# Fitting a nanobody to riboflavin synthase

This site on riboflavin synthase poses a mixed chemical problem. Its strands interleave charged and nonpolar side chains, and the neighbouring loops present a proline, aromatic rings and an aspartate. A nanobody has to cover the greasy surfaces without stripping water from polar groups that it cannot then pair.

The target sequence is: MFTGIVEAIGRVVDIRPRLKEKGLRMMVEAPFYFKEDVGSGQSIAVNGTCLTVTEWKDHCFLTDISPETLDKTYFDQLSKGAGVNLERAMKFSDRVNGHWVTGHVDGIGKILKIESQGEFSKFIFEFKKEWMKYIVKKGSIAIDGISLTVNECMENQVEVMIIPETLQKTTLGQKKVGESVQVELDIIGKYVEKYIRP

The starting nanobody is: EVQLVESGGGLVQAGGSLRLSCAASGFTISDFRVDWYRQAPGKQRVVVASILIAGFASYSNSVKGRFTISRDNAKNTVYLQMNSLKPEDTAVYYCAAVQQGLFTDERLDYWGQGTQVTVSS

Modelled complex:
Amino acid sequence: MFTGIVEAIGRVVDIRPRLKEKGLRMMVEAPFYFKEDVGSGQSIAVNGTCLTVTEWKDHCFLTDISPETLDKTYFDQLSKGAGVNLERAMKFSDRVNGHWVTGHVDGIGKILKIESQGEFSKFIFEFKKEWMKYIVKKGSIAIDGISLTVNECMENQVEVMIIPETLQKTTLGQKKVGESVQVELDIIGKYVEKYIRP
Amino acid sequence: EVQLVESGGGLVQAGGSLRLSCAASGFTISDFRVDWYRQAPGKQRVVVASILIAGFASYSNSVKGRFTISRDNAKNTVYLQMNSLKPEDTAVYYCAAVQQGLFTDERLDYWGQGTQVTVSS
């Protein structure tokens, strides 16, 4: 379980097919203090995807990415050297400064537009039409592991306003129009929709 | 020939500032993660600041908010700006350039010789 408050930008050191099994194996450079807190068998969110640490090599961690996870993410499109958003899994006493983020990505969205508005940036995303029933104005959404508030939503588009700190401390500040993002819909929205439409 | 050379250490009063430099020759510093370590007398060497290849900086809790690591690719140099220095910051400071091998135990480490920082009361 995560909060959607990105702690660091890591780097993909390498990513390749697993030798004897389906899926990918990825090596990620992380801040030096991550390994002091996160052991093998514990989780780190990478661009909002909950991945299990299999091994540490110095300040880099190794993780396996299942075919099911690859089907919902853009990890198979990442290359060596790519920046990735990192967040350690929550402890019982941690504050939820964002929202409840499971680390189970629902799929890929696309950046349609980026506009400057003073110090803020407006991002407009194109999402799958079937996701829009889970998205409400002023609700929460996780994009590349970043907890964001929905400013506007209509048809298959979602608008968010991004503060300068988020642009500086996440990969979102490096994204361009036409690039993909990983999207997790608010789990509260999923349960409400299921309950209302039995 | 590959070298890392630290400079900028010295004696400073508590509350003062120092800027350490870690200059690389024989290799491109931006291809490496660069760590600043310190070793106080009778203590083990510990990491206090790190700058990732991607440029993200991280700090130990003991120096966060007071120290700033930065990289100047044109000068092939990494800096450690140390502000609001305390007597407990007294140590030999080392920079290390590290490149982890791909899916192996191989690791390429270059180390400087260290620079003394002494913070007086």

Every structure and effect described here is predicted, with no binding measurements behind it. Numbering runs sequentially along each chain and follows no antibody convention. Each variant is made from the running best and compared with it.

## 1. I53L + F56Y

The CDR2 pair I53L + F56Y scores below the starting design, which remains the running best. In that design, binder I53 rests against target R11 and forms a backbone hydrogen bond with target E29, while binder F56 covers target A8, I9 and P31. The variant has no reliable predicted placement, so its contacts cannot tell us which replacement is responsible.

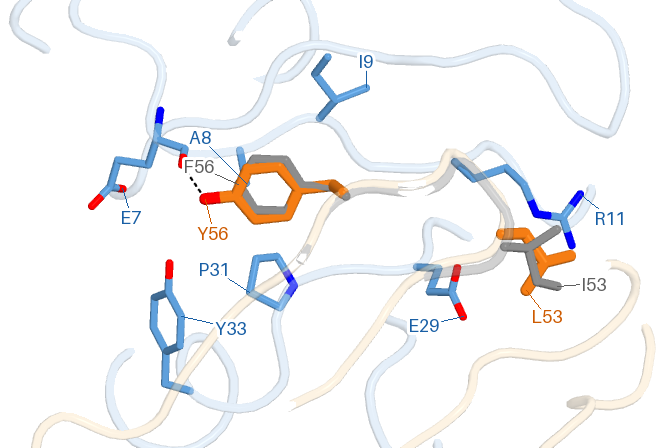
Binder I53L and F56Y are shown with old side chains in gray, new ones in orange and target residues, including I9, R11, E29 and P31, in blue. Each close-up shows one of several predicted models, with close polar atoms joined by dashes; the discussion ignores those that don't recur across predictions.

## 2. R33Y + I53P + F56Y + G101P

With R33Y + I53P + F56Y + G101P, the variant also scores below the start and is dropped. Binder R33, in CDR1, forms a salt bridge with target D58 and a hydrogen bond with target H59, and binder G101, in CDR3, grazes target M27. Tyrosine cannot supply arginine's charge, and the prolines restrict their loops. Either could matter, but the modelled complex is too uncertain to say.

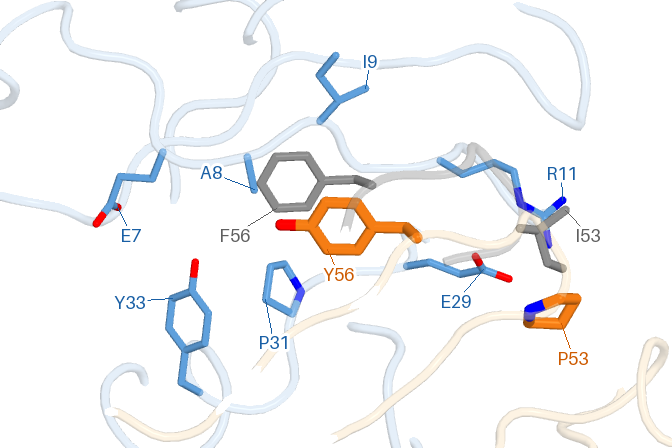
Binder I53P and F56Y appear beside target A8, I9, R11, E29 and P31.

## 3. F56Y

On its own, F56Y scores below the starting design, so phenylalanine stays. The only addition is a hydroxyl on the ring that lies over target A8, I9 and P31, yet the nanobody no longer docks convincingly. Perhaps the hydroxyl finds neither room nor a partner. This replacement could account for both earlier losses, which leaves its companions unjudged.

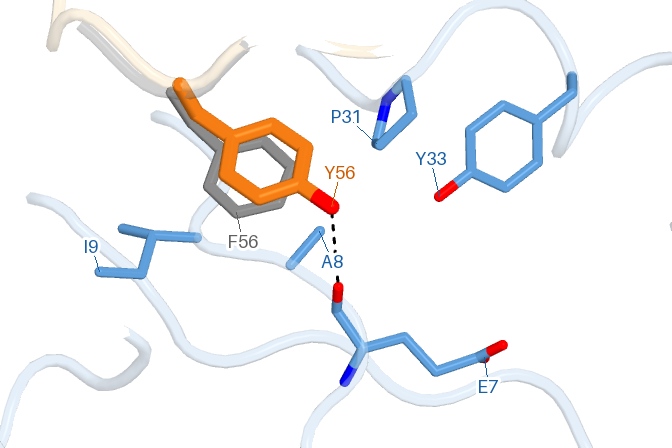
Binder F56Y is drawn with target E7, A8, I9, P31 and Y33.

## 4. F103E

F103E, in CDR3, scores above the start and becomes the running best. The phenylalanine spreads across target D14, R16, R25, M26, M27 and L62, whereas the glutamate only brushes target R16 and K57. Next door, binder L102 leaves target V13, settles against target R16 and M27, and gains a backbone hydrogen bond to target K57. Binder D105 loses its salt bridge to that lysine.

An acid may suit these basic neighbours, but removing the ring may matter more, by letting L102 sit differently. A side chain with extensive contacts is not necessarily the best one for its loop.

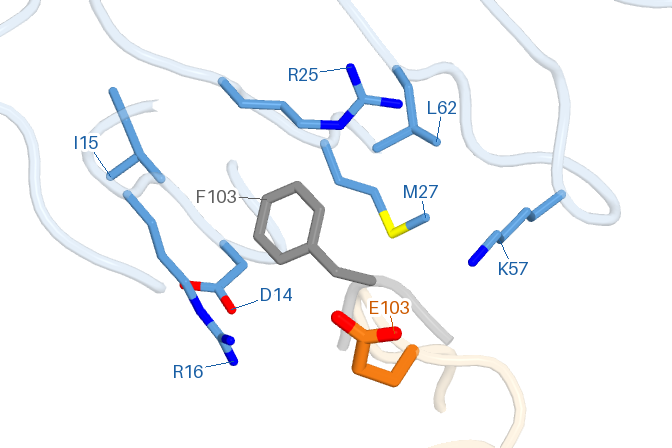
Binder F103E is shown among target D14, R16, R25, M27, K57 and L62.

## 5. R107K

The CDR3 replacement R107K scores about level with the running best and is not adopted. Arginine lies against target D58 and forms a salt bridge with it, while lysine keeps no consistent contact. Binder Q100 also loses its packing against target M27. Since these losses make little difference, the salt bridge probably contributes little, as is common for ion pairs that compete with water.

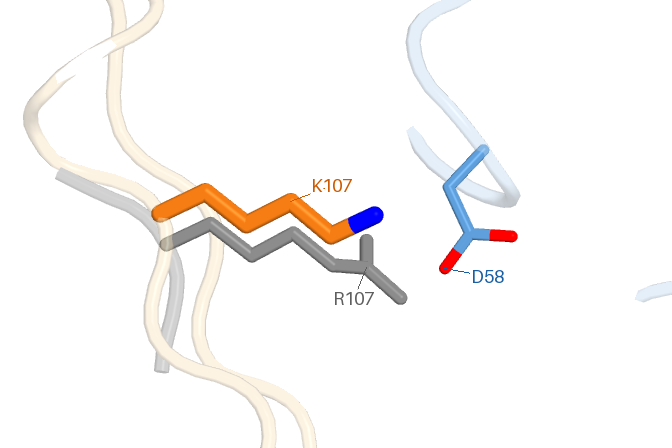
Binder R107K is seen with target D58.

## 6. I53L + F56Y

Now on the E103 background, I53L + F56Y scores below the running best and is discarded. Binder I53 still meets target R11 and E29 before the change, and binder F56 lies over target E7, A8 and P31. Afterwards there is no dependable arrangement to inspect. The altered CDR3 evidently does not rescue this pair, and tyrosine remains the likelier cause.

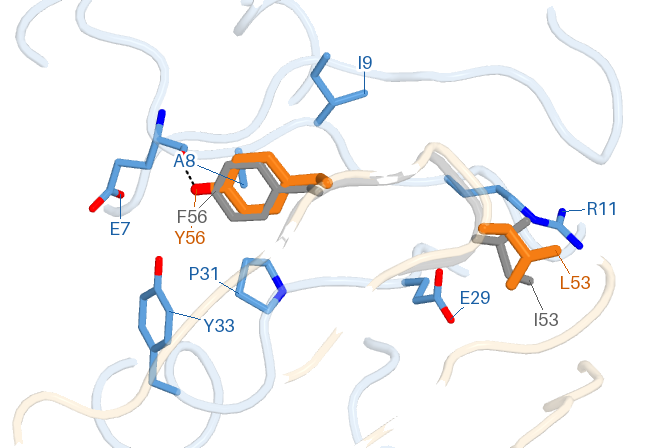
Binder I53L and F56Y are displayed against target E7, A8, R11, E29 and P31.

## 7. D35R + G101L

D35R + G101L scores far below the running best, and neither replacement is kept. Both original residues make only glancing contact, binder D35 in CDR1 with target H59, and binder G101 with target V13 and M27. Light contact need not mean spare room. Arginine reverses a charge near binder R33, and leucine adds bulk where the loop may need glycine's flexibility, though the variant gives no trustworthy structure to test either idea.

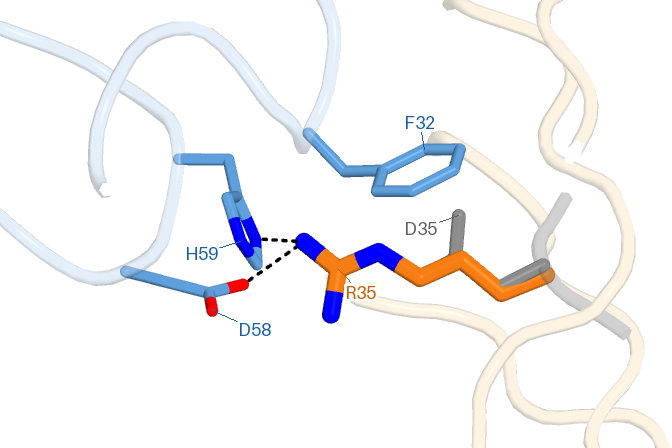
Binder D35R is drawn near target F32, D58 and H59.

## 8. F56L

The single replacement F56L scores far below the running best, which stands. Leucine is nonpolar, like the ring it replaces over target E7, A8 and P31, but the complex becomes poorly defined. Its branched shape may fit this surface badly. Preserving hydrophobic character is clearly not enough here.

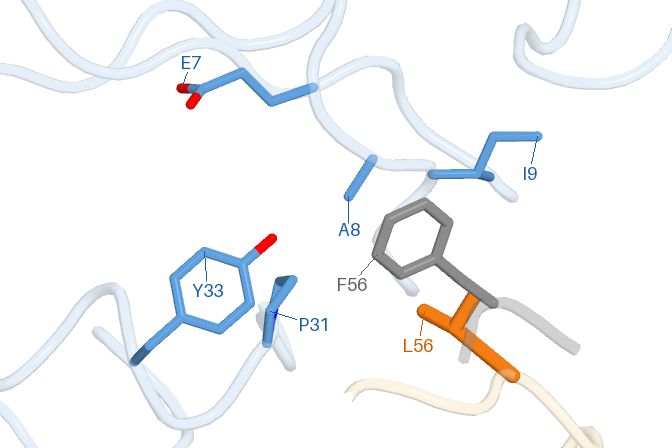
Binder F56L appears with target E7, A8, I9, P31 and Y33.

## 9. I53P + A54S

Together, I53P + A54S score above the running best, and both carry forward. Proline keeps the contact with target R11 but gives up the backbone hydrogen bond to target E29. Binder A54 merely skims target I9, G10 and R11, whereas serine sits against I9 and hydrogen bonds to its backbone. Binder Q100 also picks up target V13.

A short hydroxyl side chain is well suited to pairing with a strand's backbone, so serine is a plausible source of the gain. Its effect is not separated from the proline's, however.

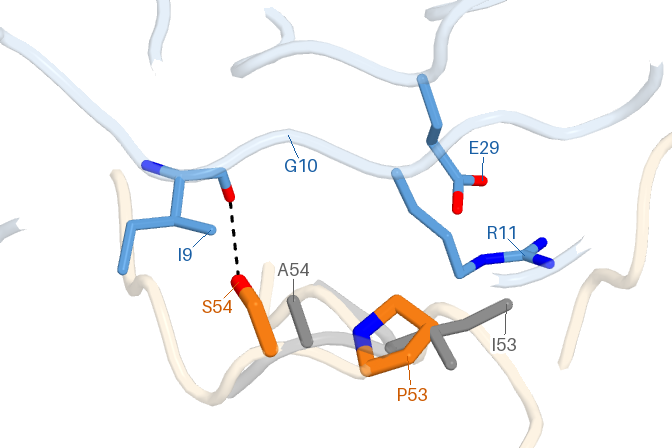
Binder I53P and A54S are shown alongside target I9, G10, R11 and E29.

## 10. F56S + T104P

The variant with F56S + T104P scores above the running best and takes its place. Binder S56 gives up the ring's contacts with target E7 and P31, retains target A8, and adds a hydrogen bond to the backbone of target I9. Binder position 104, in CDR3, has no lasting contact before or after, and binder E106 loses a salt bridge to target R16.

Serine may succeed where tyrosine and leucine fail because it trades the ring's fit for a short polar link. Proline could also contribute by shaping CDR3, so the credit remains with the pair.

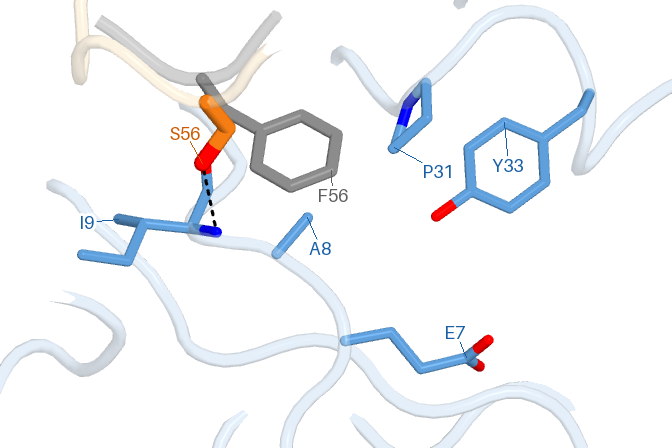
Binder F56S is pictured with target E7, A8, I9, P31 and Y33.

## 11. R33N

R33N scores far below the running best, so arginine is retained. Binder R33 by now forms salt bridges with target E29 and D58 and a hydrogen bond with target H59. The shorter, neutral asparagine scarcely reaches E29 and H59, and binder S56 loses its hold on target A8.

New contacts appear, from binder D35 to target H59, binder P53 to target E29, and binder E106 to target R16, but they do not compensate. This acidic patch seems to need a long, positively charged partner.

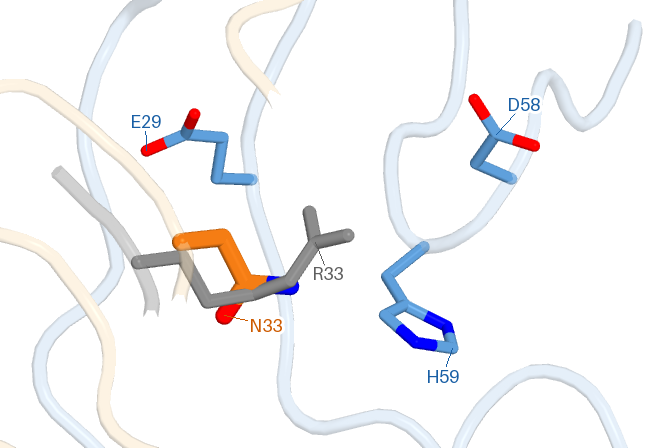
Binder R33N is shown with target E29, D58 and H59.

## 12. P53L + S58V + Q100P + L108I

P53L + S58V + Q100P + L108I scores above the running best, and the whole set is kept. In CDR2, binder L53 packs against target R11 and E29 and makes backbone hydrogen bonds to both, where proline only leans on R11. Binder V58 adds target P31 to serine's contacts with target F32 and Y33, a sensible match between nonpolar surfaces.

In CDR3, binder P100 keeps target C60 and exchanges target M27 for V13, while position 108 has no steady contact as either residue. Binder S60, L102 and R107 gain packing against target F32, L62 and D58, respectively. Binder D31 loses a backbone hydrogen bond to target R11, and binder S56 slips off target A8. No single replacement can be credited, but leucine at 53 is evidently acceptable in this setting.

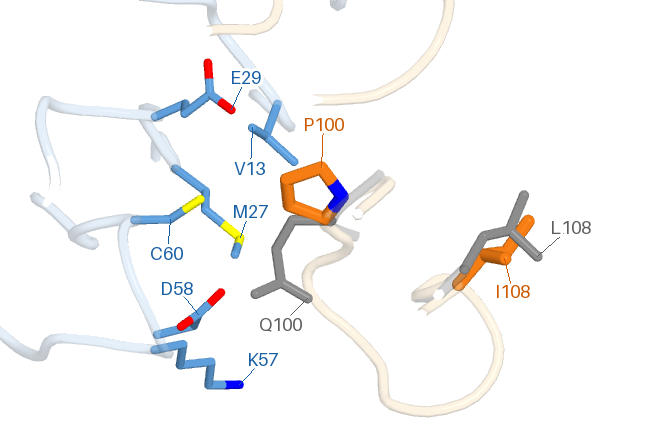
Binder Q100P and L108I are drawn with target V13, M27, K57, D58 and C60.

## 13. R33Y + L52R + Y59D + P100A

The combination R33Y + L52R + Y59D + P100A scores far below the running best and is set aside. It removes binder R33 from its acidic partners and puts a charge where binder L52 covers target E29, A30 and P31. It also alters binder P100, against target V13 and C60, and binder Y59, at the fringe of target F32 and Y33. No credible docking results. Given R33N, losing the arginine is a likely contributor, though the others may add to the damage.

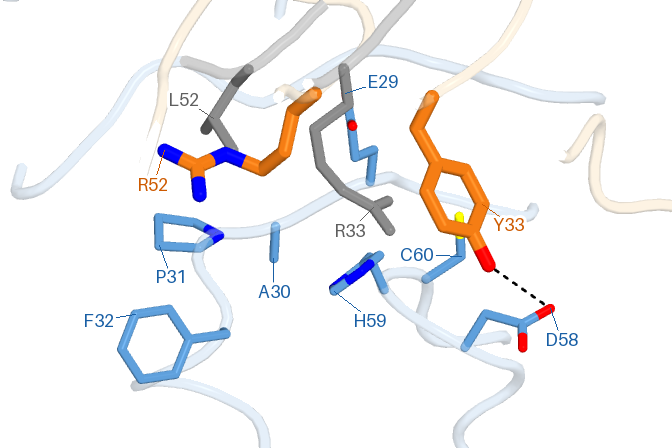
Binder R33Y and L52R appear among target E29, A30, P31, D58 and H59.

## 14. S56T + Y59T

S56T + Y59T scores roughly even with the running best, which is unchanged. Binder S56 now only grazes target I9, and threonine similarly grazes target A8 and I9. Binder position 59 stays in slight contact with target F32 and Y33. Binder E106 regains its salt bridge to target R16 but also approaches the like charge of target D14, and these effects may offset each other. Both CDR2 positions appear to tolerate threonine, at least together.

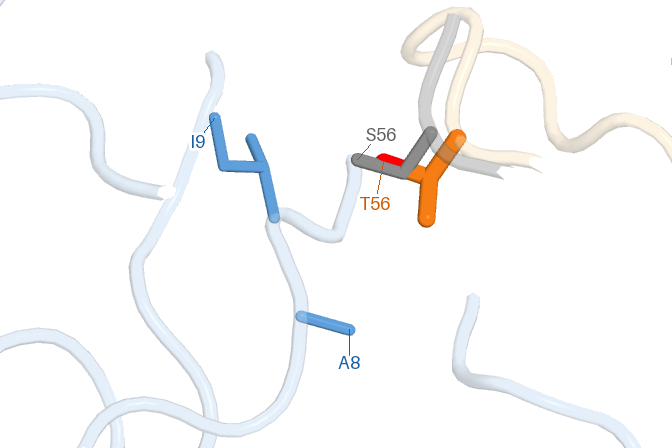
Binder S56T is seen beside target A8 and I9.

## 15. D35N + L52W + Y59I + L102E

With D35N + L52W + Y59I + L102E, the design scores far below the running best and is not carried forward. Binder D35 and Y59 make only marginal contacts, but both leucines are well engaged. Tryptophan may be too large for binder L52's place against target E29, A30 and P31. Glutamate at binder 102 would bring a negative charge toward target D14 and the nonpolar M27 and L62. These readings rest on the old contacts, because the variant's placement is unresolved.

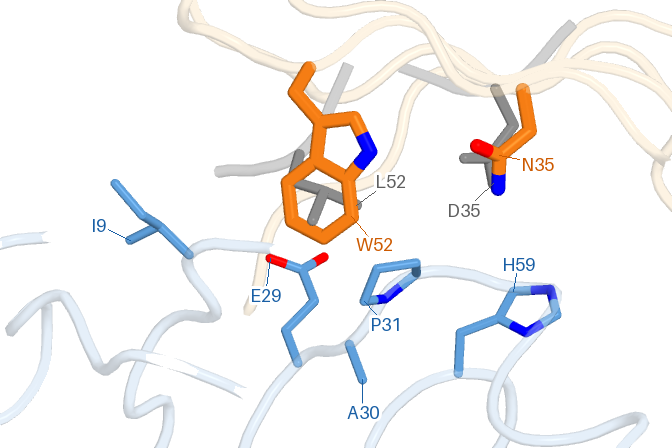
Binder L52W and D35N are shown with target E29, A30, P31 and H59.

## The resulting design and what the target wants

The overall best is variant 12, which scores far above the start and has a moderately confident predicted interface. Relative to the start, it carries I53L + A54S + F56S + S58V + Q100P + F103E + T104P + L108I.

Its sequence is: EVQLVESGGGLVQAGGSLRLSCAASGFTISDFRVDWYRQAPGKQRVVVASILLSGSAVYSNSVKGRFTISRDNAKNTVYLQMNSLKPEDTAVYYCAAVQPGLEPDERIDYWGQGTQVTVSS

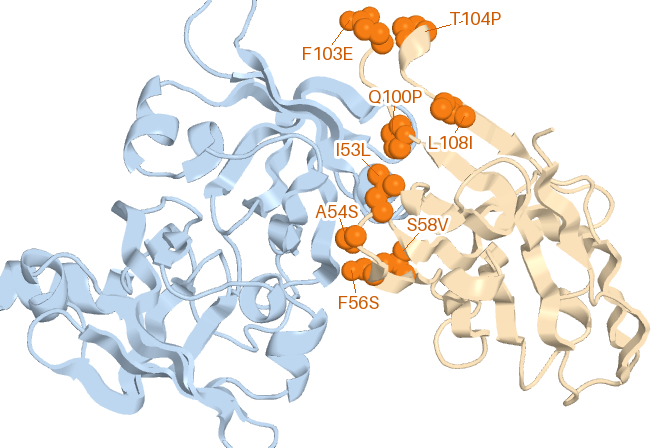
The whole final complex is shown with the target in pale blue, the binder in pale orange and the side chains that differ from the start as orange spheres.

The predictions favor arginine at binder 33, paired with target E29, D58 and H59. They also favor moderately sized nonpolar residues, binder L52 and V58, over the target loop from A30 to Y33, with binder V47, S50 and S60 gathered around target F32. Along the target's strands, the preferred design uses binder L53 for packing and backbone bonds to target R11 and E29, and small hydroxyl residues at binder 54 and 56 near target I9. In CDR3, it places P100 against target V13 and C60 and L102 against target M27 and L62, and it prefers glutamate to phenylalanine at 103. The salt bridge from binder R107 appears less important.

The clearest things to avoid in the binder are asparagine at 33 and tyrosine or leucine at 56. Less certainly, because these changes come only in combinations, the predictions disfavor extra bulk or charge at 52, an acid at 102, arginine at 35, and proline or leucine in place of G101.